# Reshaping a nanobody against a peptidase C39-like domain

One glutamate stood out at this site: it lay in an acidic loop, met by both a hydrophobic side chain and a charged one from the starting nanobody. It belonged to the target, a peptidase C39-like domain-containing protein from Bacillota. None of these binders was made or assayed, so structures and outcomes alike are predictions.

Target: MRNVIDVPYLDQSVRYPTGCESVSAVMLLRYLGYEMSVDEFIEQYLDRQEFELREGELYGPDPTKYFCGSPYDEESFGCYAPVITQALKKAIGEMYEVLDLTGTEIKTLQTEYIDKGMPVILWACINMREPITGPQWKLKNSGEVFTWISNEHCMLLIGYDEEGYYFNDPYENNGVIRYPKEIVEDRYKAQHMQAVAVKKK

Starting nanobody: EVQLVESGGGVVQPGGSLRLSCAASGFTFSDYIMSWVRQAPGKGPEWVSSISRKRIPALYADSVKGRFTISRDNSKNTLYLQMNSLRPEDTALYYCAKEILGYPIPDYSSQGTLVTVSS

This is the structural model for those sequences.
Amino acid sequence: MRNVIDVPYLDQSVRYPTGCESVSAVMLLRYLGYEMSVDEFIEQYLDRQEFELREGELYGPDPTKYFCGSPYDEESFGCYAPVITQALKKAIGEMYEVLDLTGTEIKTLQTEYIDKGMPVILWACINMREPITGPQWKLKNSGEVFTWISNEHCMLLIGYDEEGYYFNDPYENNGVIRYPKEIVEDRYKAQHMQAVAVKKK
Amino acid sequence: EVQLVESGGGVVQPGGSLRLSCAASGFTFSDYIMSWVRQAPGKGPEWVSSISRKRIPALYADSVKGRFTISRDNSKNTLYLQMNSLRPEDTALYYCAKEILGYPIPDYSSQGTLVTVSS
């Protein structure tokens, strides 16, 4: 039996079709007592870049450095944990520490964060659908080929029980939803084991 | 209800060509990014190509660039994939997919269309 942390829910579907990371981050900020809209988070703190063509080749941003496109644009992609880490560092006061937990086993997220009342921003897949390899683009800074893992999604991990993990899932008013542990672990691994938390100093 | 029906697959020799079609119904086709996804035996699904509704350039997996061309005819609610210079590693079930929020959603109730490239 498990704790489910009471975090105010926000839905992404009306204004933020690709903004799952930003909406999840704002849910965490509101849990910590910050009065911030998703628009404020995106406009003031989220680093982002657009795609461009160079000599017939598609070039785009590194998702560890920038949100790839715009969270307001349904034809955009997303961003990875470092981008959200930097955005949160800009947004919060010095009483908190922002932790990029990429590579941390989900069981450790349970014991070191969830059990201690700390929600975790976690990358997995929309409705836990299977990941799809691709699309690809060349990185603007290096020209190296980057491969996106489609069905990328970001939610706020808020609890667990013997059978599953509980999330505030901003996709299409999913609300507080439980997904089976084995599936969550697989999708988390497929999206590079990305997680972000905020801790009192 | 959303339906996507693929056709045009078959058996072809290496270096050959095929043109796949996907007939769409149950949604406003012109409002969506459309994609081709393939799944080789024993492997996970792999994105092949996407085409946007907004004249943004079509995107291709590195493994098919220069050989495959995605197109769409919004008046016929149809998506196409012209496949040239086919290789044995292109052998797979091909599905079309409607993209929502930056990811493809294949119609798993469809059979897909099988492409087999063998000598």

Numbering ran sequentially along each chain, without an antibody scheme. Every replacement was in the binder, and each step was compared with the reference, the best design up to that point.

## Step 1: Tyr103→Lys

Tyr103, in the binder's CDR3 loop, lay against the target's Ile126, Ser150 and Asn151. With lysine there, predicted affinity decreased. The variant could not be placed reliably, but a flexible, charged chain was probably a poor substitute for a broad ring.

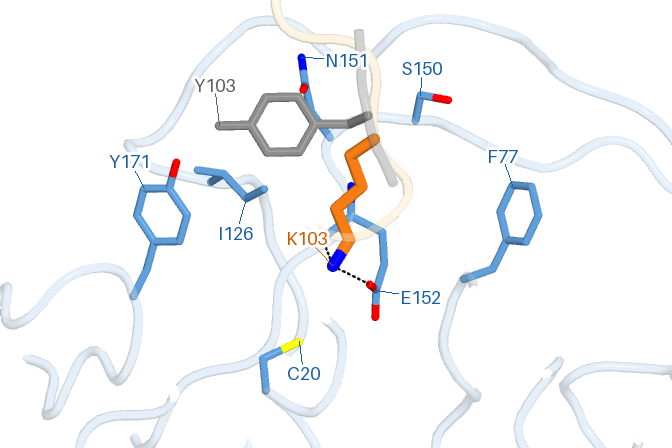
Tyr103→Lys near target Ile126, Ser150 and Asn151, with the old side chain gray, the new one orange and target residues blue. Only one of the repeated predictions is pictured each time, with dashes for its possible hydrogen bonds; the text counts only contacts that most of the models share.

## Step 2: Leu59→Val, Tyr103→Leu and Tyr108→Glu

Leu59 touched the target's Leu58, Tyr103 covered the patch around target Ile126, and Tyr108 had no consistent partner. The modelled interaction got weaker, and no dependable binding geometry emerged. Shrinking two packing side chains may have been responsible, though the three effects could not be separated.

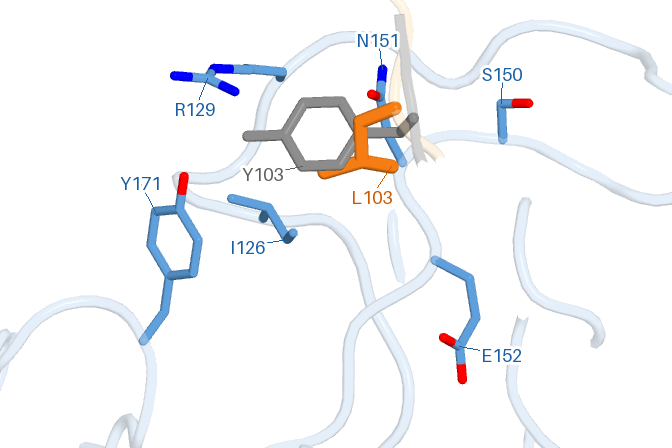
Tyr103→Leu with target Ile126, Ser150, Asn151 and Tyr171.

## Step 3: Ser52→Val, Ile56→Thr and Tyr103→Arg

In CDR2, Ser52 made no lasting contact and Ile56 only grazed target Glu75, while Tyr103 held its usual patch. This combination lowered predicted affinity and left the binder's placement uncertain. All three variants lacking Tyr103 had lost ground, suggesting that its ring mattered, although only lysine was tried alone.

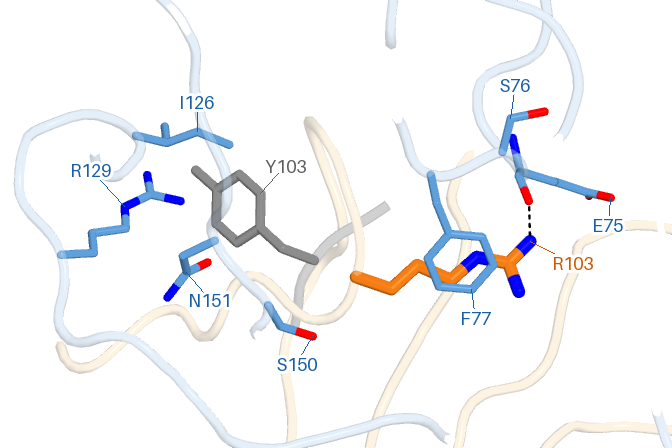
Tyr103→Arg with target Ile126, Arg129, Ser150 and Asn151.

## Step 4: Arg53→Ser

Arg53 in CDR2 formed salt bridges with the target's Glu74 and Glu75. Serine weakened the modelled interaction. Its contacts were unresolved, but a short, neutral side chain presumably gave up the charge pairing with the acidic loop.

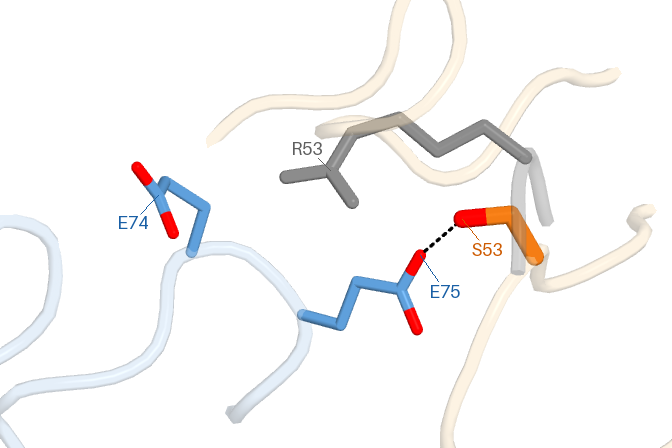
Arg53→Ser beside target Glu74 and Glu75.

## Step 5: Ile33→Val, Ser52→Arg and Pro106→Val

Ile33 in CDR1 rested on target Glu75, whereas Ser52 and Pro106 had no stable partners. Predicted affinity fell. Without a trustworthy model of the complex, the loss could not be traced to any one replacement.

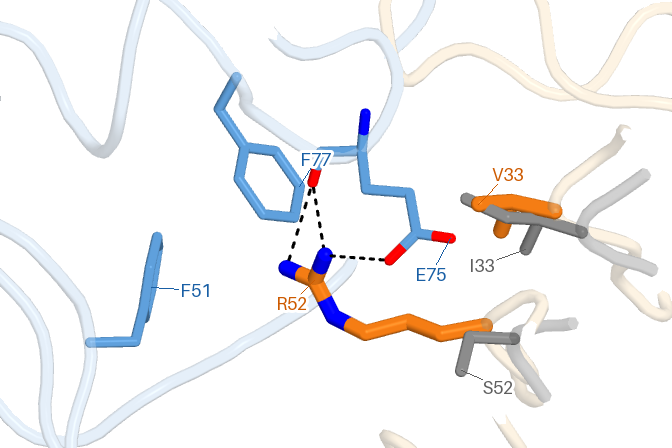
Ser52→Arg and Ile33→Val with target Phe51, Glu75 and Phe77.

## Step 6: Lys54→Gln

Lys54 sat in CDR2 with no persistent hold on the target. The modelled interaction became weaker with glutamine, and no clear docking arrangement appeared. The contacts did not explain this, although losing positive charge near an acidic loop was a plausible cause.

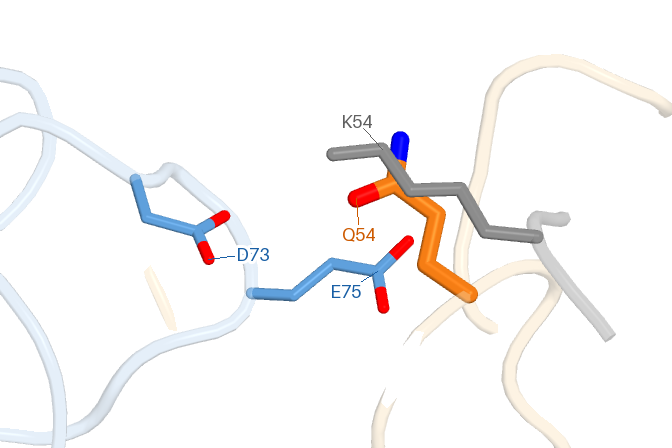
Lys54→Gln near target Asp73 and Glu75.

## Step 7: Ile33→Arg

Ile33, lying against target Glu75, was exchanged for a longer, positive residue. The result was a decrease in predicted affinity. The complex was poorly defined; perhaps arginine was too bulky here to profit from the nearby negative charge.

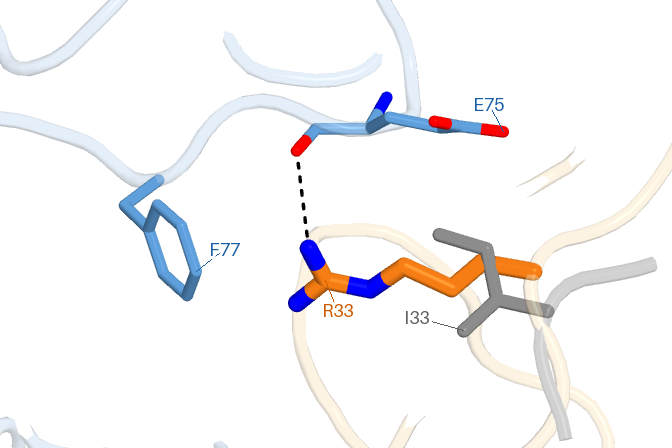
Ile33→Arg with target Glu75 and Phe77.

## Step 8: Leu59→Val

Leu59, just beyond CDR2 and in contact with target Leu58, was now replaced alone. The modelled interaction weakened. No reliable structure showed why, but valine, one carbon shorter, may have fallen short of its hydrophobic partner.

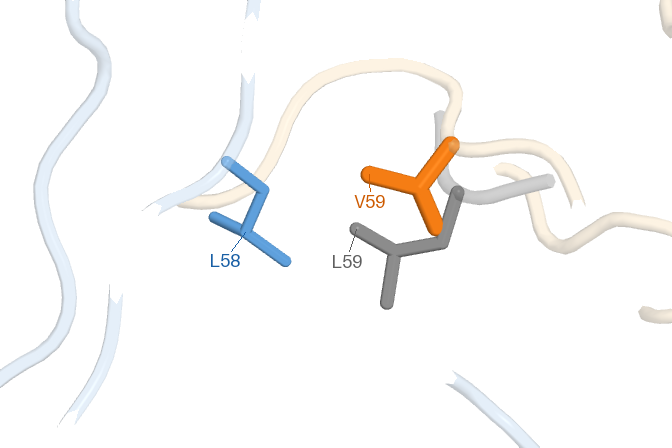
Leu59→Val beside target Leu58.

## Step 9: Pro57→Leu

The binder's Pro57 nestled against the target's Leu53. Predicted affinity dropped with leucine, so the starting design remained the reference. The variant found no convincing placement, possibly because CDR2 depended on proline's rigidity or compact shape.

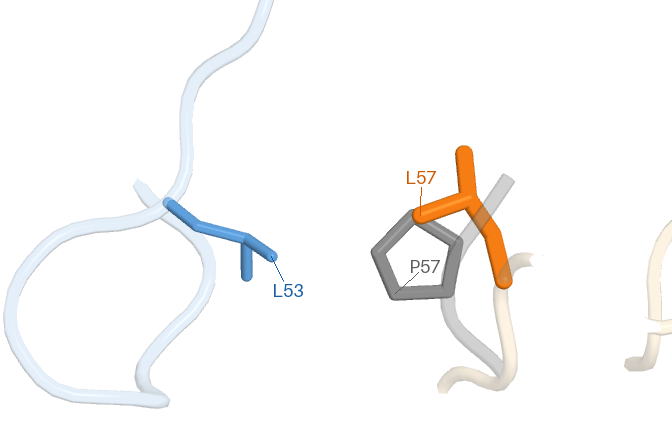
Pro57→Leu near target Leu53, with the variant laid onto the earlier design's pose.

## Step 10: Pro104→Ile

Pro104 in CDR3 leaned on target Ser150. Predicted affinity increased, and this variant became the reference. Ile104 only brushed the target's Ser150 and Asn151, so its direct contacts hardly explained the gain. Removing proline's backbone constraint may have let the loop settle more favorably.

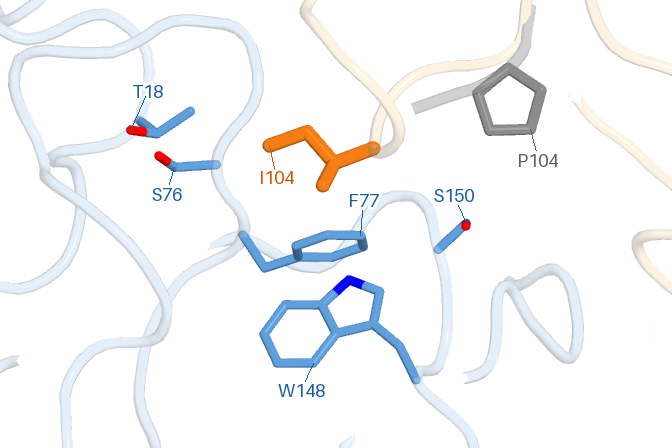
Pro104→Ile with target Phe77, Trp148 and Ser150, the old binder laid onto the new pose.

## Step 11: Ile100→Gln

Ile100, early in CDR3, made glancing contact with target Tyr171. Glutamine left predicted affinity essentially unchanged and was not kept. It found no regular partner, which suggested that the isoleucine's light touch had contributed little.

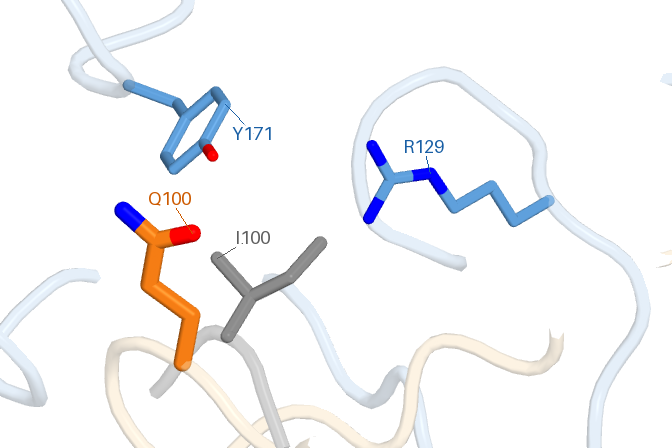
Ile100→Gln with target Arg129 and Tyr171.

## Step 12: Pro57→Leu

Pro57, still against target Leu53, was replaced again, now in the reference carrying Ile104. The modelled interaction got much weaker, and the replacement was dropped. Once more the binder could not be positioned with confidence. Losses in two backgrounds supported a structural role for this proline.

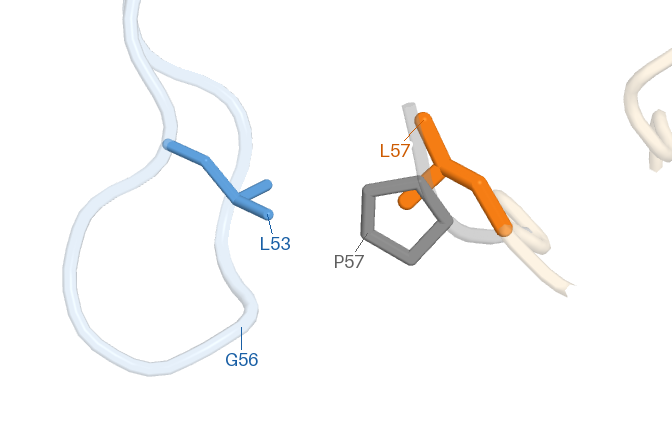
Pro57→Leu with target Leu53 and Gly56.

## Step 13: Ser52→Arg, Leu101→Met and Pro106→Ile

In the reference, Ser52 still lacked a partner and Leu101 touched target Pro17. Pro106 now lay against target Ile132 and made a backbone hydrogen bond to target Arg129. Together the replacements strengthened the modelled interaction, and all three were carried forward.

Arg52 formed a salt bridge with target Glu75 and hydrogen-bonded to its backbone. Met101 reached the target's Ser13 as well as Pro17, while Ile106 kept the Ile132 contact without the hydrogen bond. Elsewhere, binder Tyr108 gained a hydrogen bond to target Glu130. Charge pairing and broader packing probably helped, but no replacement could be credited alone, and Arg52 had also been part of the losing combination in step 5.

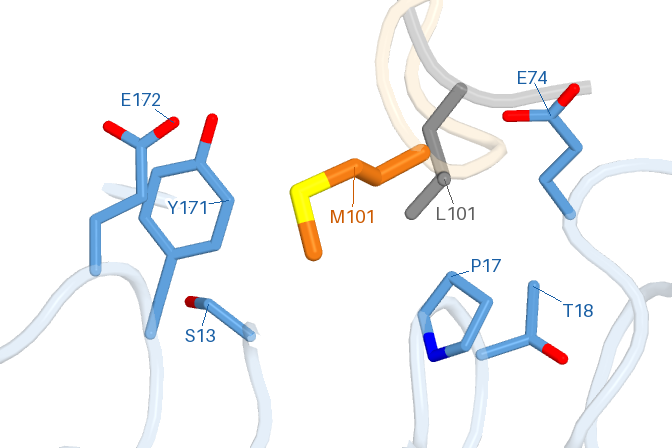
Leu101→Met with target Ser13, Pro17 and Tyr171.

## Step 14: Ile33→Ala

Ile33, still resting on target Glu75, was cut back to a methyl group. Predicted affinity rose, and alanine joined the reference.

Ala33 scarcely reached Glu75. The binder's Arg52 now packed against that glutamate but lost its salt bridge, and binder Arg53 gained a backbone hydrogen bond to it. The smaller residue may have made room for the arginines to rearrange. That reading fitted the loss with bulky Arg33; the valine in step 5 came with other replacements and was no clean test.

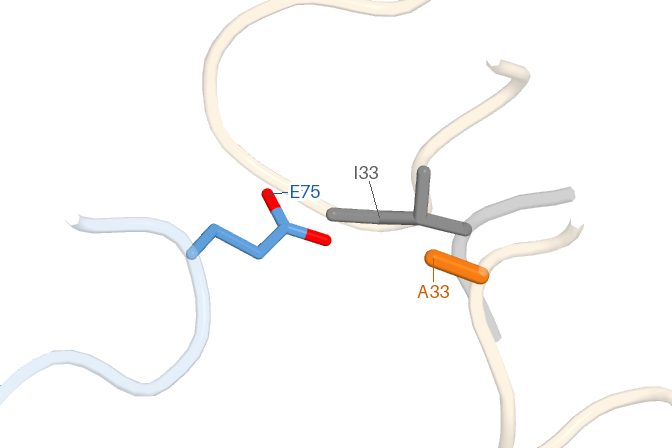
Ile33→Ala beside target Glu75.

## Step 15: Ile100→Tyr

Ile100 still only skimmed target Tyr171. With tyrosine, the modelled interaction grew stronger, and the replacement was kept. Tyr100 lay against the target's Tyr171 and Glu172 and hydrogen-bonded to the latter. A large ring with a polar tip apparently offered a fit that neither isoleucine nor glutamine had supplied.

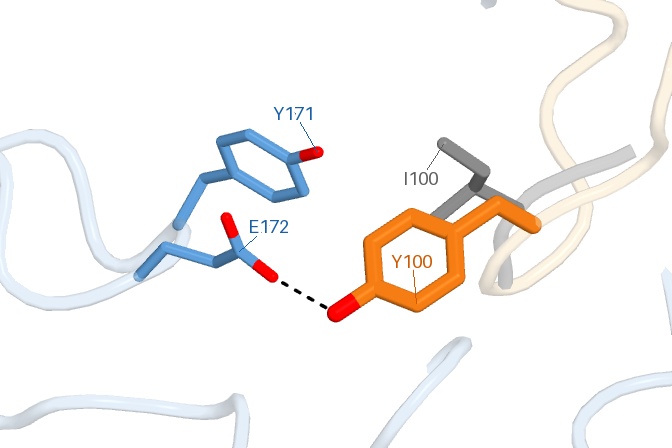
Ile100→Tyr with target Tyr171 and Glu172.

## The resulting design

The best design carried Ile33→Ala, Ser52→Arg, Ile100→Tyr, Leu101→Met, Pro104→Ile and Pro106→Ile. Its predicted affinity was far higher than at the start, and its interface was modelled with confidence.

Final nanobody: EVQLVESGGGVVQPGGSLRLSCAASGFTFSDYAMSWVRQAPGKGPEWVSSIRRKRIPALYADSVKGRFTISRDNSKNTLYLQMNSLRPEDTALYYCAKEYMGYIIIDYSSQGTLVTVSS

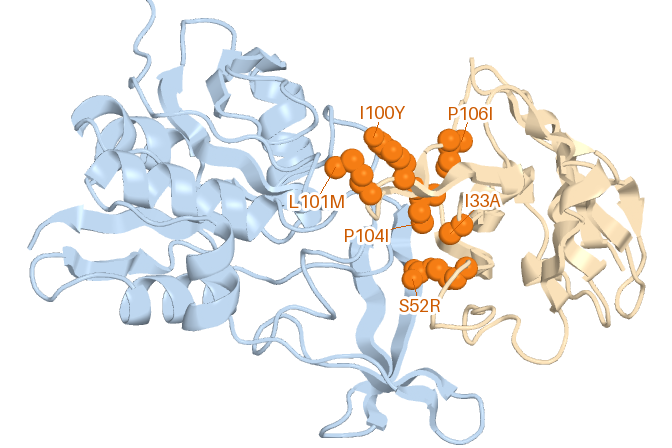
The whole final complex, with the target pale blue, the binder pale orange and side chains that differ from the start as orange spheres.

## What this target wanted from a binder

The predictions favored a positive CDR2 facing the target's acidic loops. In the final model, binder Arg52 engaged Glu75, Arg53 and Lys54 paired with Glu74, and Arg55 paired with Glu50 and Asp73. Alongside this cluster, a small residue was preferred at binder position 33.

In CDR3, they favored aromatic rings with polar tips: Tyr100 against target Tyr171 and Glu172, and Tyr103 against target Ile126, Asn151 and Tyr171, with a hydrogen bond to His153. Isoleucine was preferred to proline at 104, where it finally contacted target Ile132 and Ser150. Met101 and Ile106 supplied hydrophobic contacts, although they and Arg52 were supported only as a group.

Binder Pro57 and Leu59 covered the target's Leu53 and Leu58. The framework residues Val37, Pro45 and Trp47 held the target strand from Ile132 to Pro135, but were never varied.

The predictions argued against removing positive charge at binder positions 53 or 54, putting arginine at 33, shortening Leu59, exchanging Pro57 for leucine, or giving up the ring of Tyr103.